Substitutions in a minibinder against an Enterococcus helix-turn-helix protein

The target is the helix-turn-helix conjugative transposon-like domain-containing protein from Enterococcus.

Target sequence: MSEILDYPNPLLPSQVIVLAANGDRIAVQSVLDYYQKYILKLSLRKGYDENRESITYVDELIRRRLESKLIDKILSFDTTR

Starting binder sequence: MSKFKKILNKMSKLINEYEEALDDEEKKKEVKEKLKEAYSEAEEFKPEYKAIEKGEIKKEKITEKEKNLFLPYFLLIALMLQ

Folding the sequences together gives this model.
Amino acid sequence: MSEILDYPNPLLPSQVIVLAANGDRIAVQSVLDYYQKYILKLSLRKGYDENRESITYVDELIRRRLESKLIDKILSFDTTR
Amino acid sequence: MSKFKKILNKMSKLINEYEEALDDEEKKKEVKEKLKEAYSEAEEFKPEYKAIEKGEIKKEKITEKEKNLFLPYFLLIALMLQ
């Protein structure tokens, strides 16, 4: 049905990730901004409120862990030369 | 099709599946195992990807969009596997 171009459409070129790995502060912020939506989605957990209704909330421990991991992965990417 | 496009498609589909499974712990675990396999395949393809990006290999019709998707998807899957 849909074309092979039915990827999630990231706005972030791979060159920006390389610049971030090399310490470009504008590039680092761009990567962080791009991944914030994914980090937030990955930090969501299910729970129940006082009325036993299903709710979704942001687990701050998961969010911080993912932000740290993102920075670690960015900084380590280009060192495999 | 080409290995590069197959890897991109696999990563893209699994990223979507994982995002859709975020509210189902059993489904998340199932997709996460598939993500691990795709990540390993992408890691093995990384030297070939670098050659394609540098223009050293021209065997495949790879668009600029497709070349720009590999690293963002690779990084995103690394986060999902965390």
């Amino acid at each position: 049905m849909s074309e092979i171009l039915d990827y999630p459409n990231p706005l972030l070129p791979s060159q920006v990730i390389v610049l971030a790995a090399n310490g470009d502060r504008i590039a680092v912020q761009s990567v962080l901004d791009y991944y914030q939506k994914y980090i937030l989605k990955l930090s969501l957990r299910k729970g129940y409120d006082e009325n036993r209704e299903s709710i979704t909330y942001v687990d701050e421990l998961i969010r911080r862990r993912l932000e740290s991991k993102l920075i670690d992965k960015i900084l380590s990417f280009d060192t495999t030369r | 099709m080409s290995k590069f496009k197959k890897i991109l498609n696999k990563m893209s589909k699994l990223i979507n599946e994982y995002e859709e499974a975020l509210d189902d712990e059993e489904k998340k675990k199932e997709v996460k195992e598939k993500l691990k396999e795709a990540y390993s395949e992408a890691e093995e393809f990384k030297p070939e990807y670098k050659a394609i990006e540098k223009g050293e290999i021209k065997k495949e019709k790879i668009t600029e969009k497709e070349k720009n998707l590999f690293l963002p998807y690779f990084l995103l899957i690394a986060l999902m596997l965390q």

All structures and binding outcomes here are computed, and none has been measured.

Mutant 1. The change is K67→I, in binder helix 3, and its predicted effect is a looser hold on the target. Lysine only grazes target S14, and the isoleucine mutant cannot be placed reliably on the target, so the contacts offer no explanation. The starting sequence remains the working design.

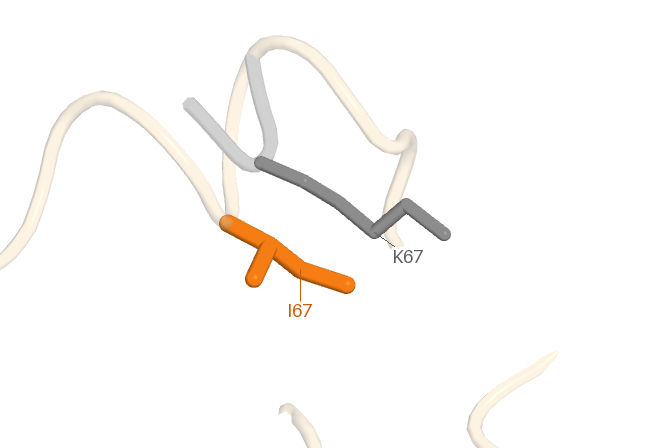
K67→I, with the old side chain gray and the new one orange; target residues are blue in close-ups, but none is near enough to appear here. Dashes in these pictures mark polar contacts in a single prediction; some don't hold up in repeat predictions, and the text doesn't count them.

Mutant 2. I'd call the helix 3 pair N68→D and P72→N a predicted winner for binding. Binder N68 only brushes target L12, P13 and S14, whereas D68 rests against L11 and P13 and hydrogen-bonds to both the backbone and side chain of S14. At binder position 72, asparagine gives up proline's contact with target I17 but touches target L12 and hydrogen-bonds to its backbone, while the backbone bond to target Y35 persists. Both new side chains plausibly satisfy polar groups where a target loop runs into a helix, though neither can be credited alone. Both enter the working design.

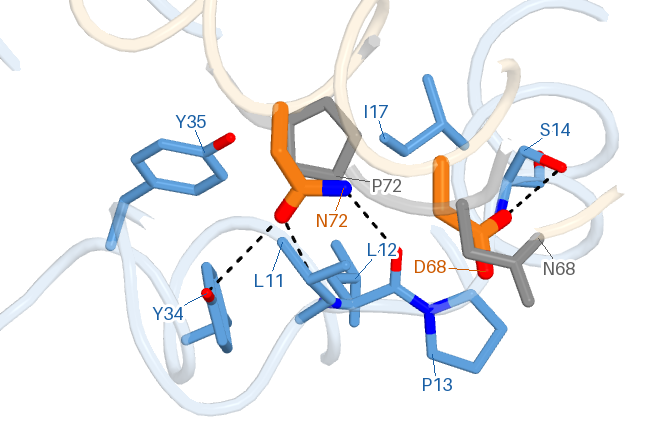
N68→D and P72→N, with target L11, L12, P13, S14, I17, Y34 and Y35.

Mutant 3. Relative to the working design, K50→F in helix 2 is predicted to bind better. Lysine makes only a glancing contact with target D78, while phenylalanine lies against target F77 and T79. Nearby, binder K46 gains a hydrogen bond to the backbone of target D78, although binder L75 loses contact with target L70 and K73. An aromatic ring beside the target's own phenylalanine seems more useful than a charge that scarcely reaches a partner. F50 is carried forward.

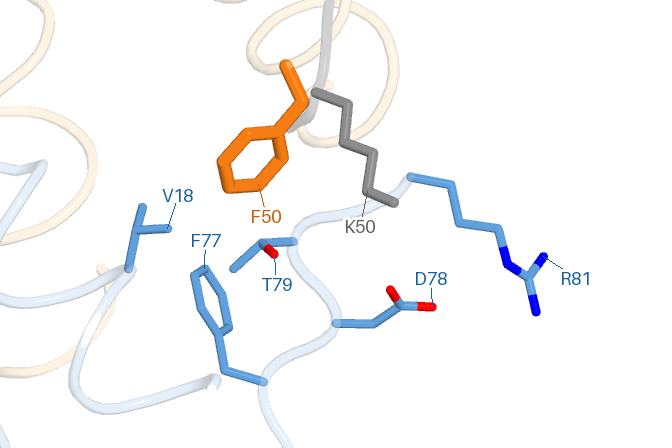
K50→F, with target V18, F77, D78, T79 and R81.

Mutant 4. Carrying L71→Q in helix 3, the binder forms a modelled interaction much weaker than that of the working design. Leucine sits against target S14, I17 and F77. Glutamine keeps S14 and F77 but loses I17, and binder K46 lets go of target F77 and D78. The likely cost is a polar amide placed where hydrophobic side chains meet. L71 stays.

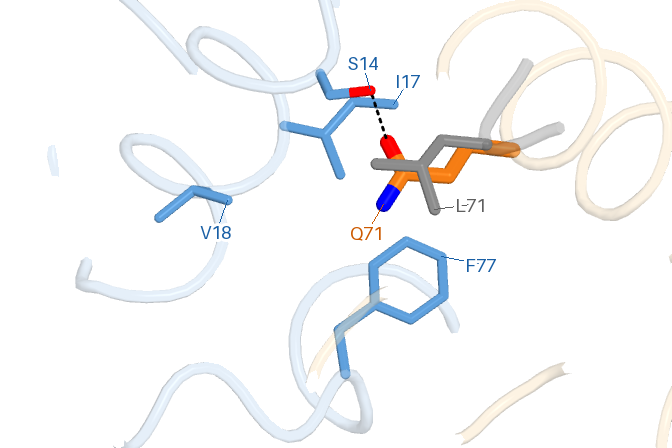
L71→Q, with target S14, I17, V18 and F77.

Mutant 5. Put simply, Y73→A in helix 3 is predicted to make the binder stick more tightly. Tyrosine touches target L5, and alanine has no lasting target contact. Helix 1, however, makes new contacts: binder N9 with target I4, binder S12 with target L5, and binder I15 with target Y7. Removing the bulky ring may let the target's N-terminal segment settle against that helix, which suggests that a side chain can make a contact and still be in the way. A73 joins the working design.

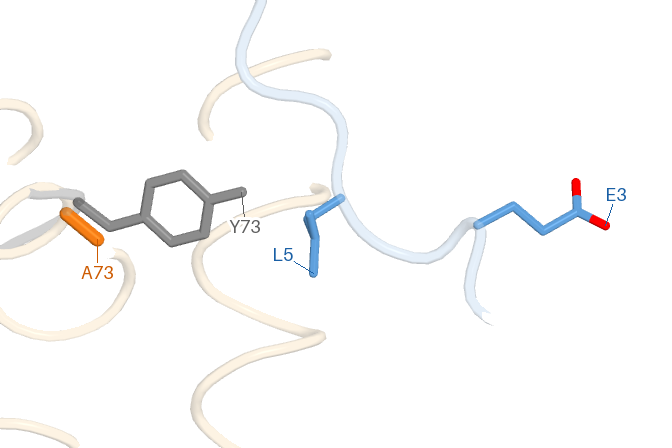
Y73→A, with target E3 and L5.

Mutant 6. The change is M80→I, in helix 3, and its computed effect is a much looser hold. Methionine reaches target L42, whereas isoleucine meets target Y38 instead. Binder L22 also loses target K41, and binder L76 loses target Y7. Isoleucine is shorter and branches next to the backbone, so it may not fit where a flexible methionine does. M80 is kept.

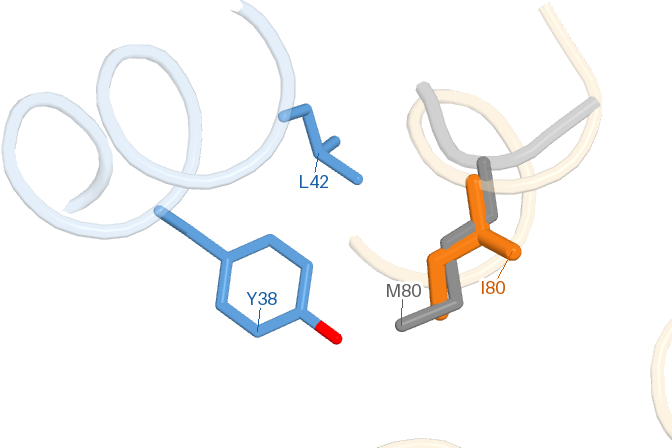
M80→I, with target Y38 and L42.

Mutant 7. I'd call the combination of E20→K, K46→M and E64→Q a predicted winner for binding. Binder position 20, in helix 1, has no stable target contact before or after. In helix 2, M46 still touches target F77 but gives up lysine's hydrogen bonds to the backbone of target D78 and R81. In helix 3, Q64 hydrogen-bonds to target S14 and Q15, where the working design's glutamate has no lasting partner. A nonpolar neighbor for target F77 and the new amide bonds could each help, but this mutant cannot separate them. All three substitutions are carried forward.

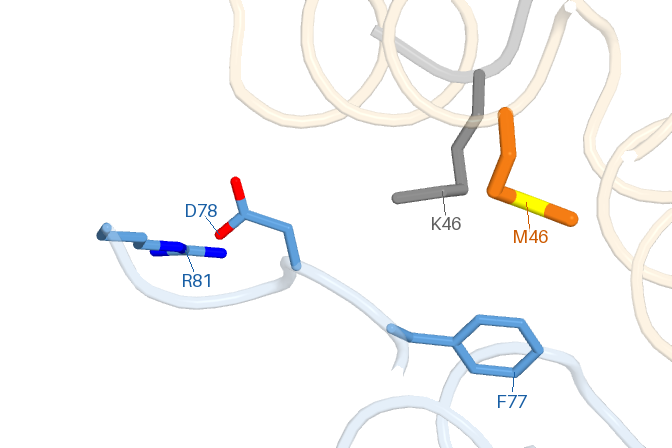
K46→M, with target F77, D78 and R81.

Mutant 8. Relative to the working design, L75→E in helix 3 is expected to bind far worse. Leucine nestles among target I17, Y35, L70, K73, I74 and F77, and glutamate retains only Y35. The salt bridges from binder E43 to target K73 and from binder K54 to target D78 also disappear. This largely hydrophobic pocket probably cannot repay the cost of stripping water from a carboxylate. L75 stays.

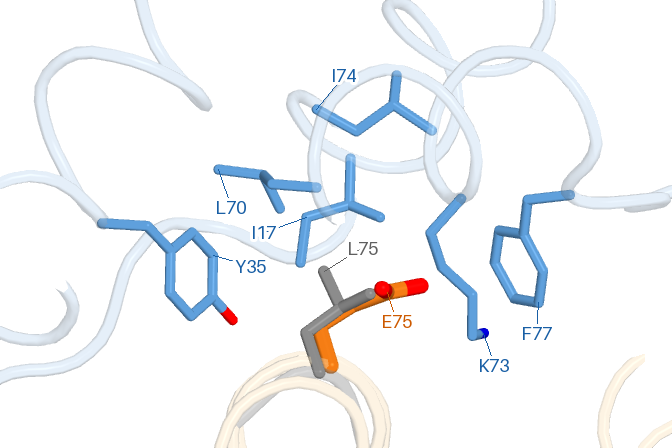
L75→E, with target I17, Y35, L70, K73, I74 and F77.

Mutant 9. Carrying Q82→Y at its C-terminus, the binder forms a predicted interaction weaker than that of the working design. Tyrosine keeps glutamine's contacts with target L66 and K69 and adds target R65. Elsewhere, binder L8, S12 and N16 lose their respective contacts with target I4, Y7 and P8. The ring may gain locally at the expense of how helix 1 sits. Q82 is retained.

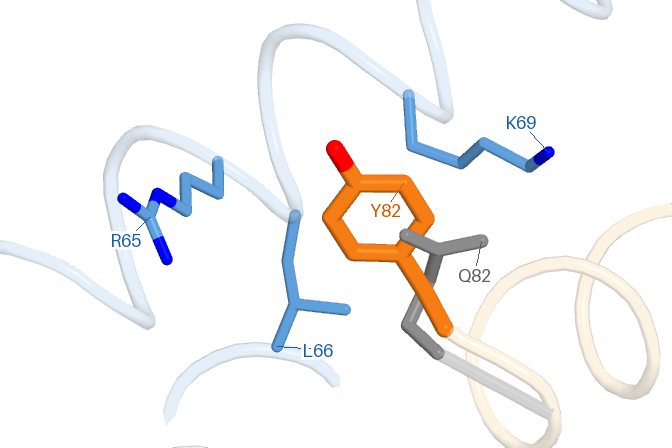
Q82→Y, with target R65, L66 and K69.

Mutant 10. Put simply, L76→I in helix 3 is predicted to make the binder stick much less tightly. Both isomers lie against target Y35 and Y38, so the local contacts do not explain the drop. Binder L8 does lose target I4, and binder S12 and I15 lose interactions with target Y7. Moving the branch closer to the backbone may disturb the fit beyond this position. L76 remains.

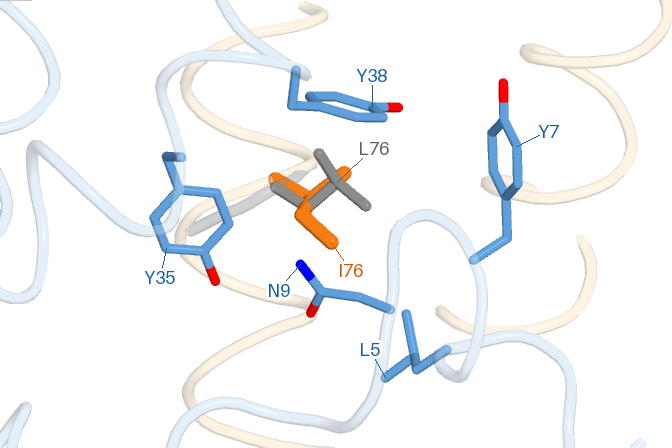
L76→I, with target L5, Y7, N9, Y35 and Y38.

Mutant 11. The change is N72→F, in helix 3, and the predicted hold is neither clearly tighter nor clearly looser. Asparagine hydrogen-bonds to target Y34 and the backbone of target L12, while its own backbone bonds to target Y35. Phenylalanine loses these bonds and leans on target I4, L11, Y34, Y35 and Y38 as the binder shifts position. Broader nonpolar contact appears to roughly offset the lost polar bonds. The working design keeps N72.

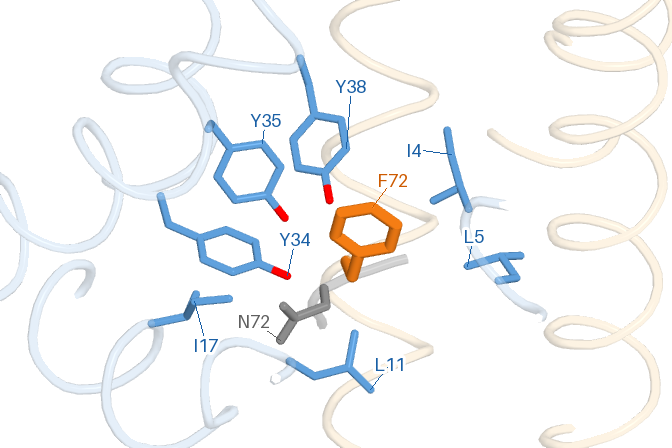
N72→F, with target I4, L5, L11, I17, Y34, Y35 and Y38.

Mutant 12. I'd call D68→F in helix 3 a predicted loser for binding, by a wide margin. Phenylalanine touches target L11, P13 and S14 but cannot replace aspartate's hydrogen bonds to the backbone and side chain of S14. That serine begins a target helix, where exposed backbone amides commonly welcome an acceptor, so covering it with a ring probably leaves polar groups unsatisfied. D68 stays.

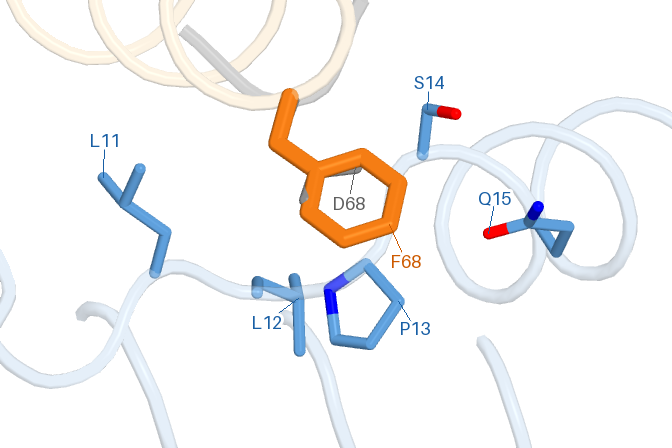
D68→F, with target L11, L12, P13, S14 and Q15.

Mutant 13. Relative to the working design, S12→I in helix 1 is computed to bind far worse. Serine hydrogen-bonds to the backbone of target Y7. Isoleucine exchanges that bond for contact with target L5 and Y7, and binder I15 loses its own contact with that tyrosine. A small hydroxyl side chain seems better suited to such a close approach to the target backbone. S12 is kept.

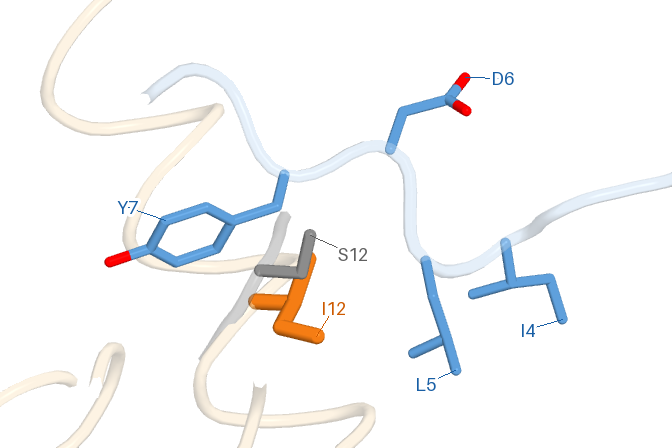
S12→I, with target I4, L5, D6 and Y7.

Mutant 14. Carrying L79→R in helix 3, the binder forms a modelled interaction far weaker than that of the working design. Leucine occupies a hydrophobic patch made by target Y35, I39, L66 and L70. No trustworthy bound arrangement emerges for the mutant, so its contacts are unknown, but a long, charged side chain is presumably a poor match for that patch. L79 remains.

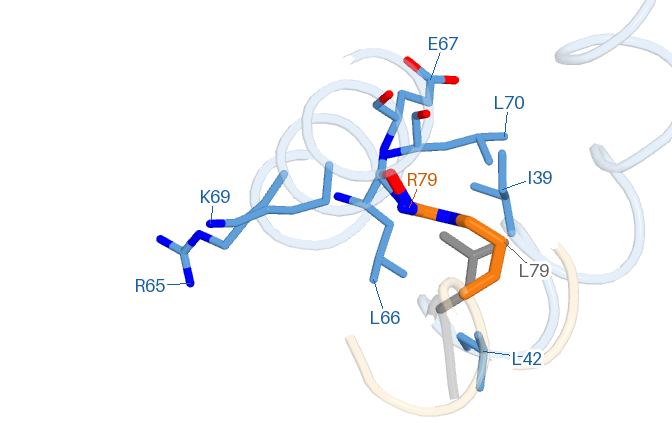
L79→R, with target I39, L42, R65, L66, E67, K69 and L70.

Mutant 15. Put simply, L75→M in helix 3 is expected to make the binder stick less tightly. Methionine keeps target Y35, K73 and I74 but loses leucine's contacts with target I17, L70 and F77. The predicted penalty is smaller than for glutamate, suggesting that hydrophobic character meets part of this pocket's needs and leucine's branched shape fills it better. L75 is retained.

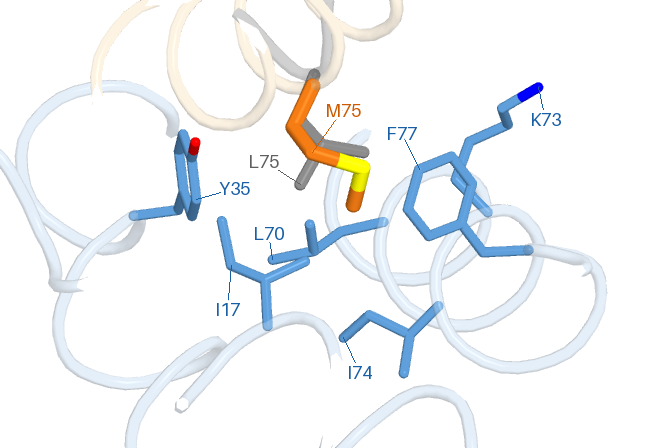
L75→M, with target I17, Y35, L70, K73, I74 and F77.

Mutant 16. The change is Q64→Y, in helix 3, and its predicted effect is a looser hold. Glutamine hydrogen-bonds to target S14 and Q15, whereas tyrosine finds no stable partner. Its rigid ring probably cannot put a polar group where the flexible amide reaches. This supports a contribution from Q64 in mutant 7, though the comparison there is with glutamate. Q64 stays.

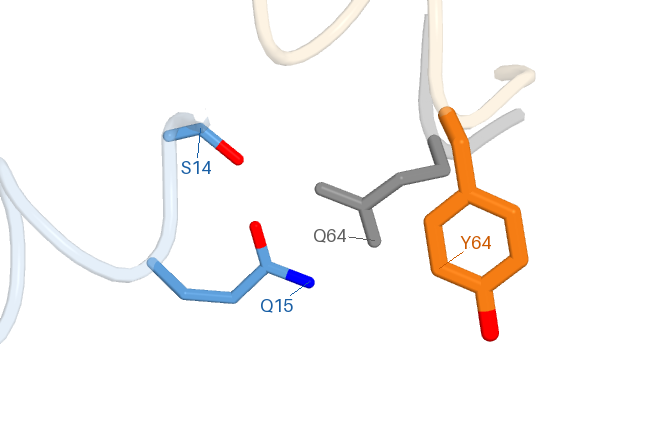
Q64→Y, with target S14 and Q15.

The best design overall is mutant 7, which carries E20→K, K46→M, K50→F, E64→Q, N68→D, P72→N and Y73→A. It is predicted to bind far better than the starting binder, and its interface is modelled with confidence.

Final binder sequence: MSKFKKILNKMSKLINEYEKALDDEEKKKEVKEKLKEAYSEAEEFMPEYFAIEKGEIKKEKITQKEKDLFLNAFLLIALMLQ

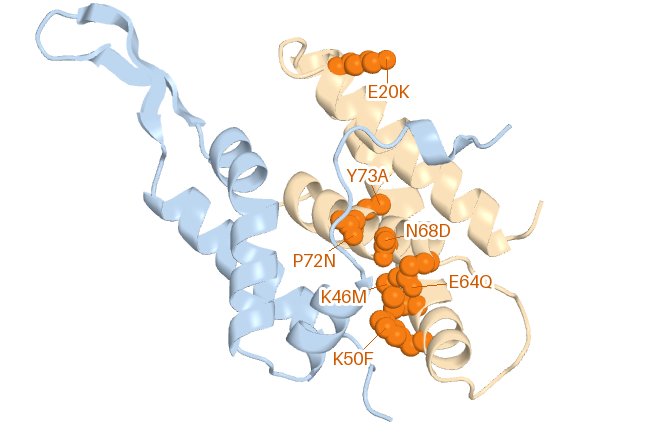
The final complex, with the target pale blue, the binder pale orange and the side chains that differ from the start as orange spheres.

Against this target, the predictions favor a row of leucines on binder helix 3. L71 meets target I17 and F77, L75 fills the pocket between target I17, Y35, L70 and F77, L76 lies against target Y35 and Y38, and L79 reaches target I39, L66 and L70. Beside them, methionine is preferred to isoleucine at binder position 80.

Around that core, the predictions favor hydrogen-bonding side chains: binder D68 and Q64 at the start of the target helix bearing S14 and Q15, and a small binder S12 at the backbone of target Y7. They also favor an aromatic ring at binder position 50, next to target F77, and a small residue at binder position 73. Binder position 72 accepts asparagine or phenylalanine about equally, through different contacts.

The predictions argue against polar or charged replacements at binder positions 71, 75 and 79, isoleucine at 12, 67, 76 and 80, and the aromatic rings tried at 64, 68 and 82. Even methionine at 75 falls short of leucine, so in the core they favor matching the shape of each site as well as its hydrophobic character.